Nanobody mutants against an aphid thioredoxin domain-containing protein

The target is a thioredoxin domain-containing protein from Aphidomorpha, possibly one domain of it.

Target sequence: MFLNVAKNMSFSKIISRTFSLTTTRHRIIKIQDQEDFNSQVLKSKEPVVIDFFATWCGPCKMLLPRIEKIIEEHNGTIHLVKVDIDDNAEIAMEYGVSVVPELVLMKDGKVQGKMIGLQDEDKLKKFVSKLSESSTEKK

Starting nanobody, numbered sequentially rather than by an antibody scheme: EVKLVESGGGLVQPGGSLRLSCAASGSTFGSALAGWYRQTPGKQRDLVADIKSSGSTNYGDSVKGRFTISRDNTKNTVYLQMNSLKPEDTAVYYCYGLFFDGRFYWGQGTQVTVSS

Structure prediction before any mutation:
Amino acid sequence: MFLNVAKNMSFSKIISRTFSLTTTRHRIIKIQDQEDFNSQVLKSKEPVVIDFFATWCGPCKMLLPRIEKIIEEHNGTIHLVKVDIDDNAEIAMEYGVSVVPELVLMKDGKVQGKMIGLQDEDKLKKFVSKLSESSTEKK
Amino acid sequence: EVKLVESGGGLVQPGGSLRLSCAASGSTFGSALAGWYRQTPGKQRDLVADIKSSGSTNYGDSVKGRFTISRDNTKNTVYLQMNSLKPEDTAVYYCYGLFFDGRFYWGQGTQVTVSS
Repeated sequence: MFLNVAKNMSFSKIISRTFSLTTTRHRIIKIQDQEDFNSQVLKSKEPVVIDFFATWCGPCKMLLPRIEKIIEEHNGTIHLVKVDIDDNAEIAMEYGVSVVPELVLMKDGKVQGKMIGLQDEDKLKKFVSKLSESSTEKK
Repeated sequence: EVKLVESGGGLVQPGGSLRLSCAASGSTFGSALAGWYRQTPGKQRDLVADIKSSGSTNYGDSVKGRFTISRDNTKNTVYLQMNSLKPEDTAVYYCYGLFFDGRFYWGQGTQVTVSS
């Protein structure tokens, strides 16, 4: 009895300390299904960039590191979610996605802009900056 | 330009069967994903089934066990075998495909009516 109790307590402490590590890079999320999309995109308090992609799509693979870099520069104030259209054709259809890659800007559950195709970083920075301009008058 | 042509719709009694076909033409690419959704007036569109080039399938909950999707890559054709049809399966069935050019394409729709 005592030996088992002592081992369990000691083992539990070791496990607890070993499993406390968590990464904080949750700004880039792959959508699993419609329910996940609703919670991560439609109910998001922060603006969201949606990357509609397919794993076999070459231009999609080239776009991803560019958009990831730009989102990281926003220090967690903008979320990046990825939607694989092979697995989520219904979501793609709902947002009128007819070709990949396509980026969709979302704020407060509303589409703020769309950009089709592989784009250079300067165009992507300008595109994403629309999410930071919400209450700011341009002139 | 890819063109999707649907066939096999029609009127059938409850408990009956239909086989839908969707043939693709005009593509030098194969399809990565092909399938059907359906639309009933006044209701949201409904995923019926789709199939990846790998053969992996996905079914809507309301059709699991009754419908079977398959594909013939040599004919660029996707099939939907619909068994044990019910009145609630009445809808316009639309073929769709995601092709390896990165584009979605849609068919014109075919009416399926399940009624005595």

Structures and outcomes are computed, not measured, with each effect judged by comparing predicted interfaces.

Mutant 1. Leu33→Val + Phe99→Tyr gives a poorer predicted binder than the starting design, which remains the incumbent. In CDR1, valine rests against target Asp86 as leucine does. In CDR3, residue 99 only grazes target Trp56, with or without the hydroxyl. The contacts do not explain the decline, and neither mutation can be singled out.

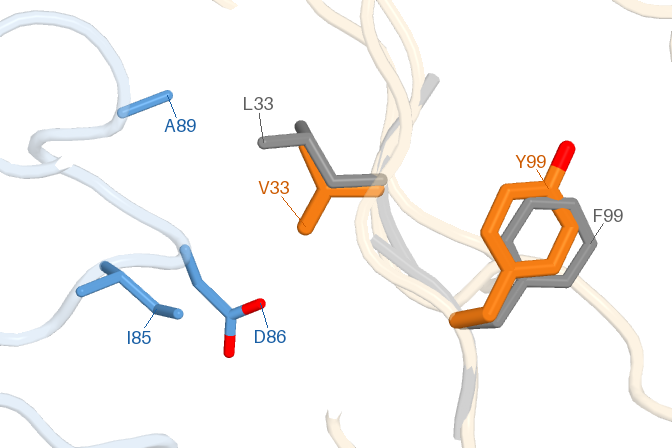
Leu33→Val + Phe99→Tyr near target Ile85, Asp86 and Ala89, with old side chains gray, new ones orange and target residues blue. Each close-up shows one of several predicted models, with close polar atoms joined by dashes; only those that persist from model to model count as bonds in the text.

Mutant 2. Lys52→Ala makes a far poorer predicted binder and is dropped. The CDR2 lysine lies against target Asp86 and forms a salt bridge with Asp87, whereas the alanine mutant cannot be placed reliably on the target. Alanine has neither the reach nor the charge to engage these aspartates, which suggests that this acidic loop needs a positive partner.

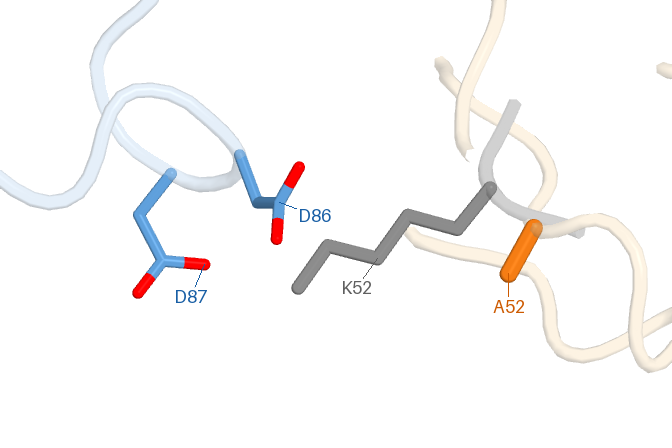
Lys52→Ala beside target Asp86 and Asp87.

Mutant 3. With Phe100→Ile, the nanobody is a much poorer predicted binder, so phenylalanine stays. Its ring, in CDR3, sits against target Trp56, and with isoleucine the model finds no convincing complex. Both side chains are hydrophobic, but a branched aliphatic group probably cannot match the broad contact between two aromatic rings.

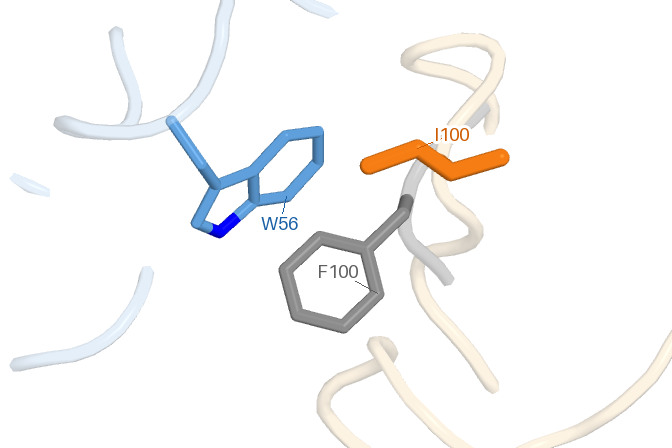
Phe100→Ile next to target Trp56.

Mutant 4. Ala32→Val + Gly102→Tyr is a far poorer predicted binder, and neither mutation is kept. In the incumbent, Ala32 of CDR1 touches target Trp56, and Gly102 of CDR3 makes a backbone-to-backbone hydrogen bond with target Val100. The mutant has no dependable pose. Both mutations add bulk where a small residue meets the target, so either could be responsible.

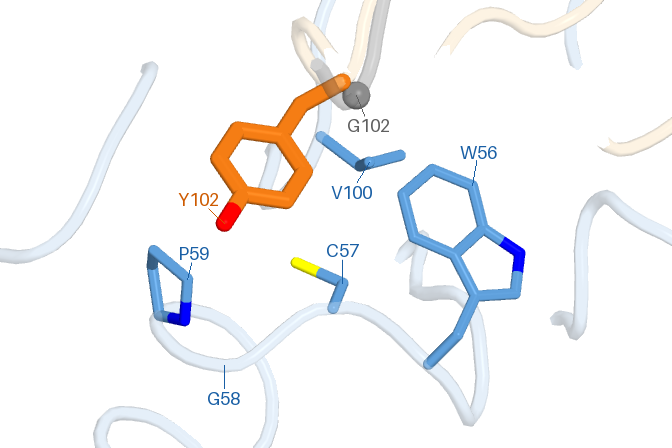
Gly102→Tyr near target Trp56, Cys57, Gly58, Pro59 and Val100.

Mutant 5. Ala32→Ser + Leu33→Val + Ser53→Arg yields a better predicted binder and becomes the incumbent, with all three mutations carried forward. Ser32 keeps alanine's contact with target Trp56 and adds hydrogen bonds to Trp56 and Asp86. Residue 33 still meets Asp86, and residue 53 in CDR2 has no consistent target contact before or after. The serine hydroxyl is a plausible source of the gain, though this mutant alone cannot separate the three changes.

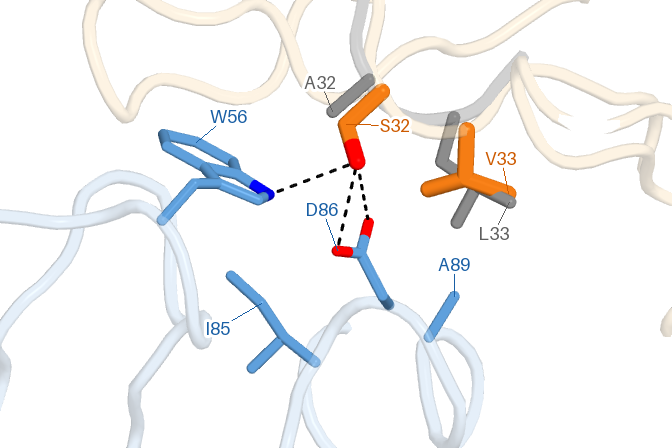
Ala32→Ser + Leu33→Val near target Trp56, Ile85, Asp86 and Ala89.

Mutant 6. Ser32→Arg leaves a much poorer predicted binder and is discarded. Serine hydrogen-bonds to target Trp56 and Asp86, while the arginine version has no trustworthy placement. Arginine could in principle pair with the aspartate, but it is probably too long for a site that suits a short side chain.

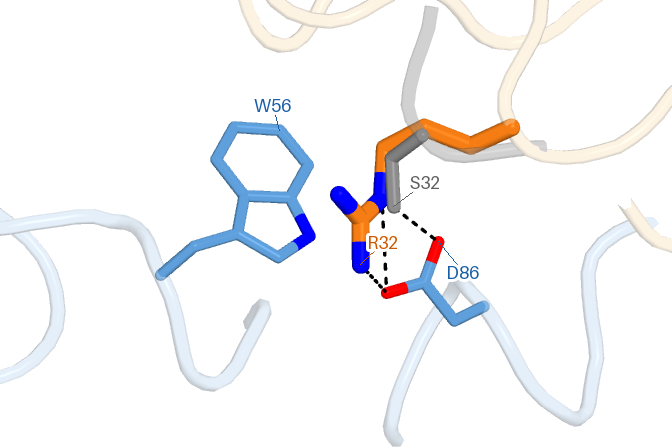
Ser32→Arg by target Trp56 and Asp86.

Mutant 7. Phe104→Tyr is a poorer predicted binder, and the incumbent stands. This CDR3 phenylalanine nestles against target Ile85, Ala89, Ala92 and Ser98, and its backbone hydrogen-bonds to that of Ser98. Tyrosine keeps that bond, adds one to the Ile85 backbone, and trades the Ala89 contact for Met93. The extra bond does not pay off, perhaps because burying a hydroxyl in this largely nonpolar site is costly or shifts the ring.

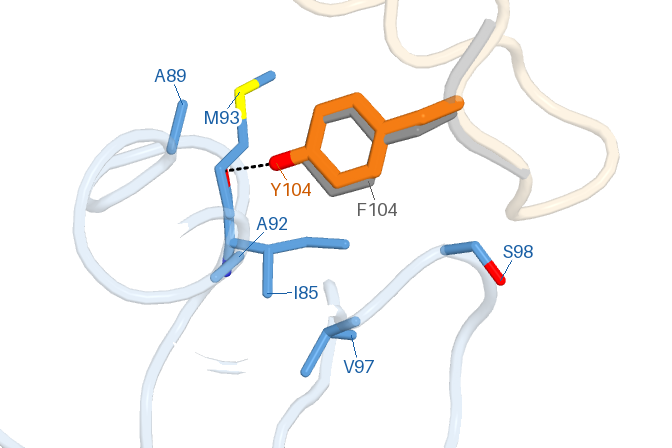
Phe104→Tyr among target Ile85, Ala89, Ala92, Met93, Val97 and Ser98.

Mutant 8. Tyr96→Phe makes an about equally good predicted binder, so the incumbent keeps its tyrosine. Either ring, at the base of CDR3, leans on Ala89 and Met93 in a target helix. The contact is nonpolar, and the hydroxyl appears to contribute little.

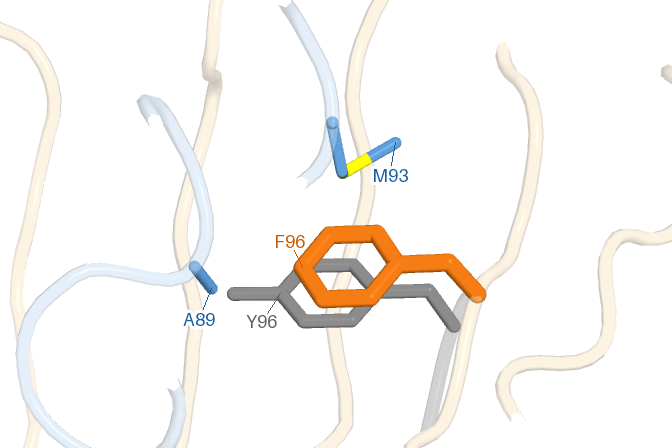
Tyr96→Phe against target Ala89 and Met93.

Mutant 9. The reversion Ser32→Ala produces a far poorer predicted binder, and serine is retained. Alanine still touches target Trp56 but loses the hydrogen bonds to Trp56 and Asp86. Because Val33 and Arg53 remain in place, this comparison isolates the serine hydroxyl and supports it as a major contributor to the gain in mutant 5.

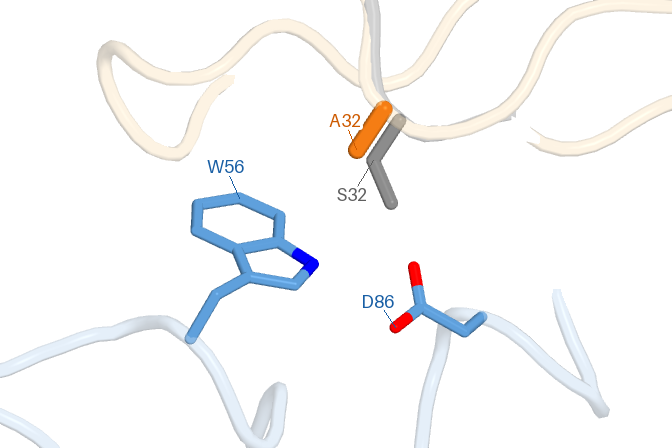
Ser32→Ala beside target Trp56 and Asp86.

Mutant 10. Val33→Asn + Lys52→Tyr results in a much poorer predicted binder and is set aside. Both original residues contact target Asp86, and Lys52 also pairs with Asp87. The mutant does not settle into a credible complex. Loss of the positive charge would fit the result of mutant 2, although asparagine may do harm of its own.

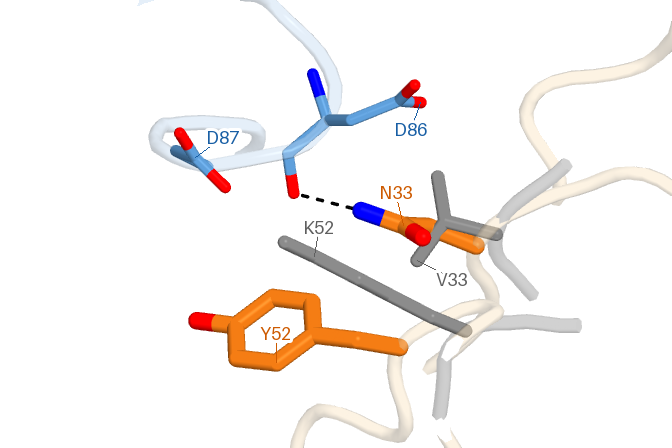
Val33→Asn + Lys52→Tyr near target Asp86 and Asp87.

Mutant 11. Phe100→Met is a far poorer predicted binder, leaving the incumbent unchanged. Methionine still reaches target Trp56, so contact alone is not enough. Taken with the isoleucine in mutant 3, this suggests that the tryptophan favors a flat, rigid aromatic partner over other hydrophobic groups.

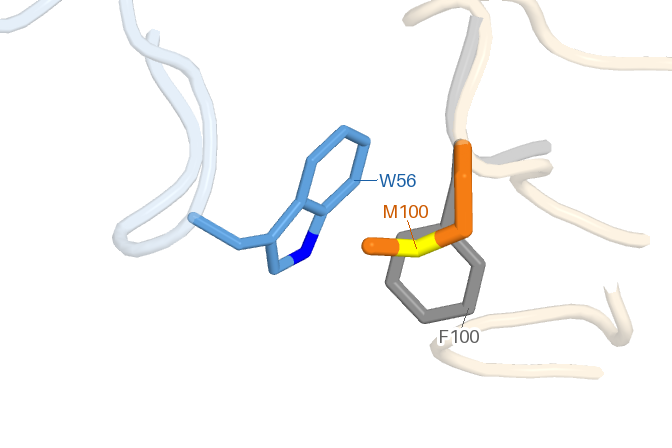
Phe100→Met against target Trp56.

Mutant 12. Gly102→Trp gives a much poorer predicted binder and is not adopted. The backbone hydrogen bond to target Val100 survives, and the indole adds contacts with target Trp56, Cys57 and Pro59. These contacts do not account for the loss. A large side chain may crowd the site, or CDR3 may need a backbone shape that glycine adopts most easily.

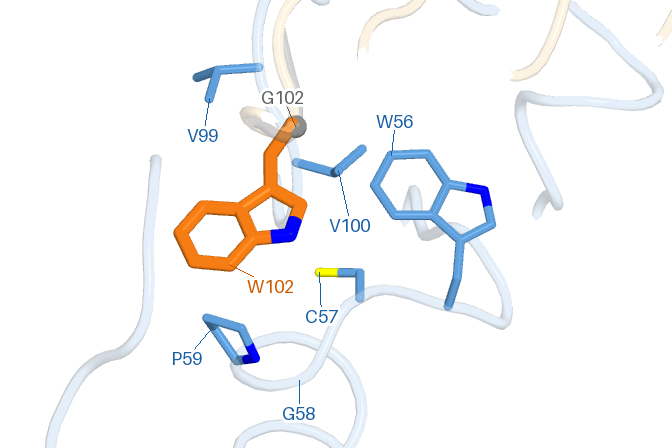
Gly102→Trp near target Trp56, Cys57, Pro59 and Val100.

Mutant 13. With Leu98→Ile, the design is a better predicted binder and takes over as the incumbent. This CDR3 residue touches target Trp56 and Ile85 both before and after, so no new partner explains the gain. Isoleucine has the same volume but branches nearer the backbone, and may fit this hydrophobic surface more closely.

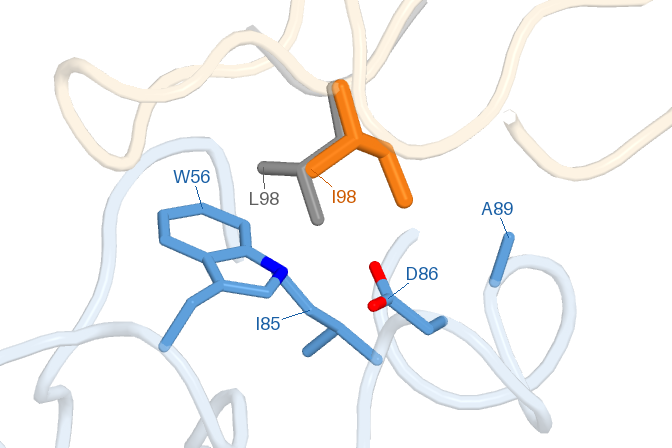
Leu98→Ile near target Trp56, Ile85, Asp86 and Ala89.

Mutant 14. Ile98→Val makes a poorer predicted binder, so isoleucine stays. Valine contacts the same target residues, Trp56 and Ile85, and shares isoleucine's branching, but is a carbon shorter. Comparing leucine, isoleucine and valine suggests that both shape and length matter here.

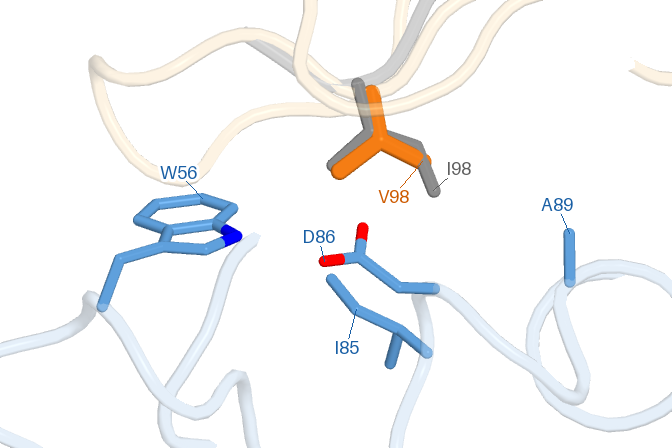
Ile98→Val near target Trp56, Ile85, Asp86 and Ala89.

Mutant 15. Tyr96→Pro + Phe99→Tyr is a better predicted binder, and both mutations enter the new incumbent. Proline keeps the contact with target Met93 but gives up Ala89, while residue 99 still only brushes target Trp56. Nearby, binder Ile98 picks up Ala89, and binder Phe104 exchanges Ala89 for target Val97. Framework Tyr37 loses a hydrogen bond to the backbone of target Glu90. Proline may stiffen CDR3 or leave room for its neighbors to settle differently, but the credit cannot be divided between the two mutations.

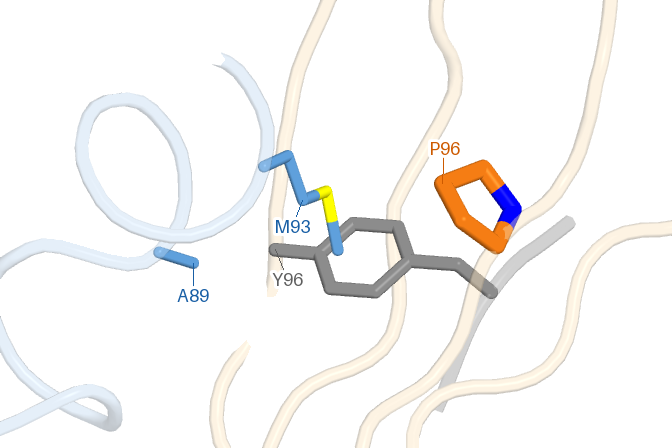
Tyr96→Pro beside target Ala89 and Met93.

Mutant 16. Ser32→Leu + Pro96→Leu + Tyr99→Thr yields a far poorer predicted binder, and none of the three is kept. In the incumbent, Ser32 touches target Trp56 and hydrogen-bonds to Asp86, Pro96 meets target Met93, and Tyr99 is peripheral. The mutant's position on the target is uncertain. Replacing the serine hydroxyl with a bulky nonpolar group is a likely cause given mutants 6 and 9, but the other mutations may contribute.

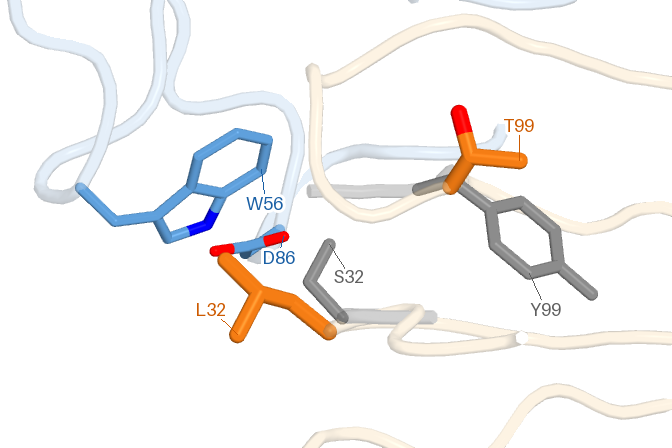
Ser32→Leu + Tyr99→Thr laid onto the incumbent's pose, near target Trp56 and Asp86.

Mutant 17. Pro96→Tyr + Gly102→Ile + Phe104→Glu is a much poorer predicted binder, and the incumbent holds. The original residues supply a contact with target Met93, backbone bonds to target Val100 and Ser98, and a ring set among target Ile85, Ala92, Met93, Val97 and Ser98. No reliable complex emerges for the mutant. A charge in that nonpolar site and the loss of glycine are both plausible causes, and their effects cannot be separated.

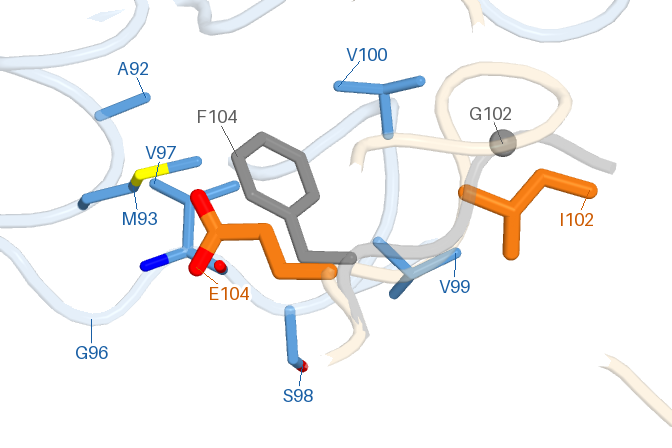
Phe104→Glu + Gly102→Ile laid onto the incumbent's pose, near target Ala92, Met93, Val97, Ser98 and Val100.

The best design overall is mutant 15, which carries Ala32→Ser + Leu33→Val + Ser53→Arg + Tyr96→Pro + Leu98→Ile + Phe99→Tyr. It is a far better predicted binder than the start, and its interface is modelled with confidence.

Final sequence: EVKLVESGGGLVQPGGSLRLSCAASGSTFGSSVAGWYRQTPGKQRDLVADIKRSGSTNYGDSVKGRFTISRDNTKNTVYLQMNSLKPEDTAVYYCPGIYFDGRFYWGQGTQVTVSS

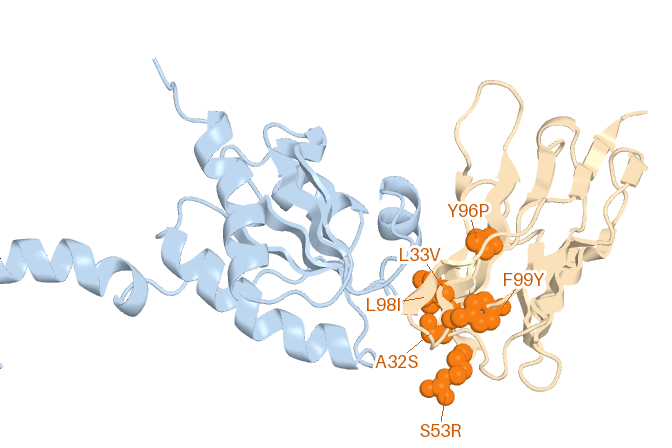
The final complex, with the target pale blue, the binder pale orange and the side chains that differ from the start as orange spheres.

The predictions favor a binder that covers the target's hydrophobic surface closely and meets its acidic loop with well-placed polar groups. Target Trp56 is best served by an aromatic ring at binder position 100 and by isoleucine at 98, which also reaches target Ile85, Ala89 and Met93. Phe104 supplies a nonpolar ring for the site around target Ile85, Ala92, Met93 and Val97. Binder Pro96 and framework Tyr37, Leu47 and Trp106 cover the target helix at Glu90 and Met93.

On the polar side, the predictions favor a small hydrogen-bond donor, Ser32, for target Asp86 and a long positive side chain, Lys52, for target Asp87. Binder Gly102 and Phe104 pair backbone to backbone with target Val100 and Ser98. The individual value of binder Val33, Pro96, Arg53 and Tyr99 is unresolved, and the last two make little or no contact.

The changes to avoid, according to the predictions, are bulk at binder positions 32 and 102, loss of the hydroxyl at 32 or the charge at 52, an aliphatic replacement at 100, a shorter side chain at 98, and polar groups at 104. Extra contacts alone do not make a better predicted binder when the side chain is a poor match for its site.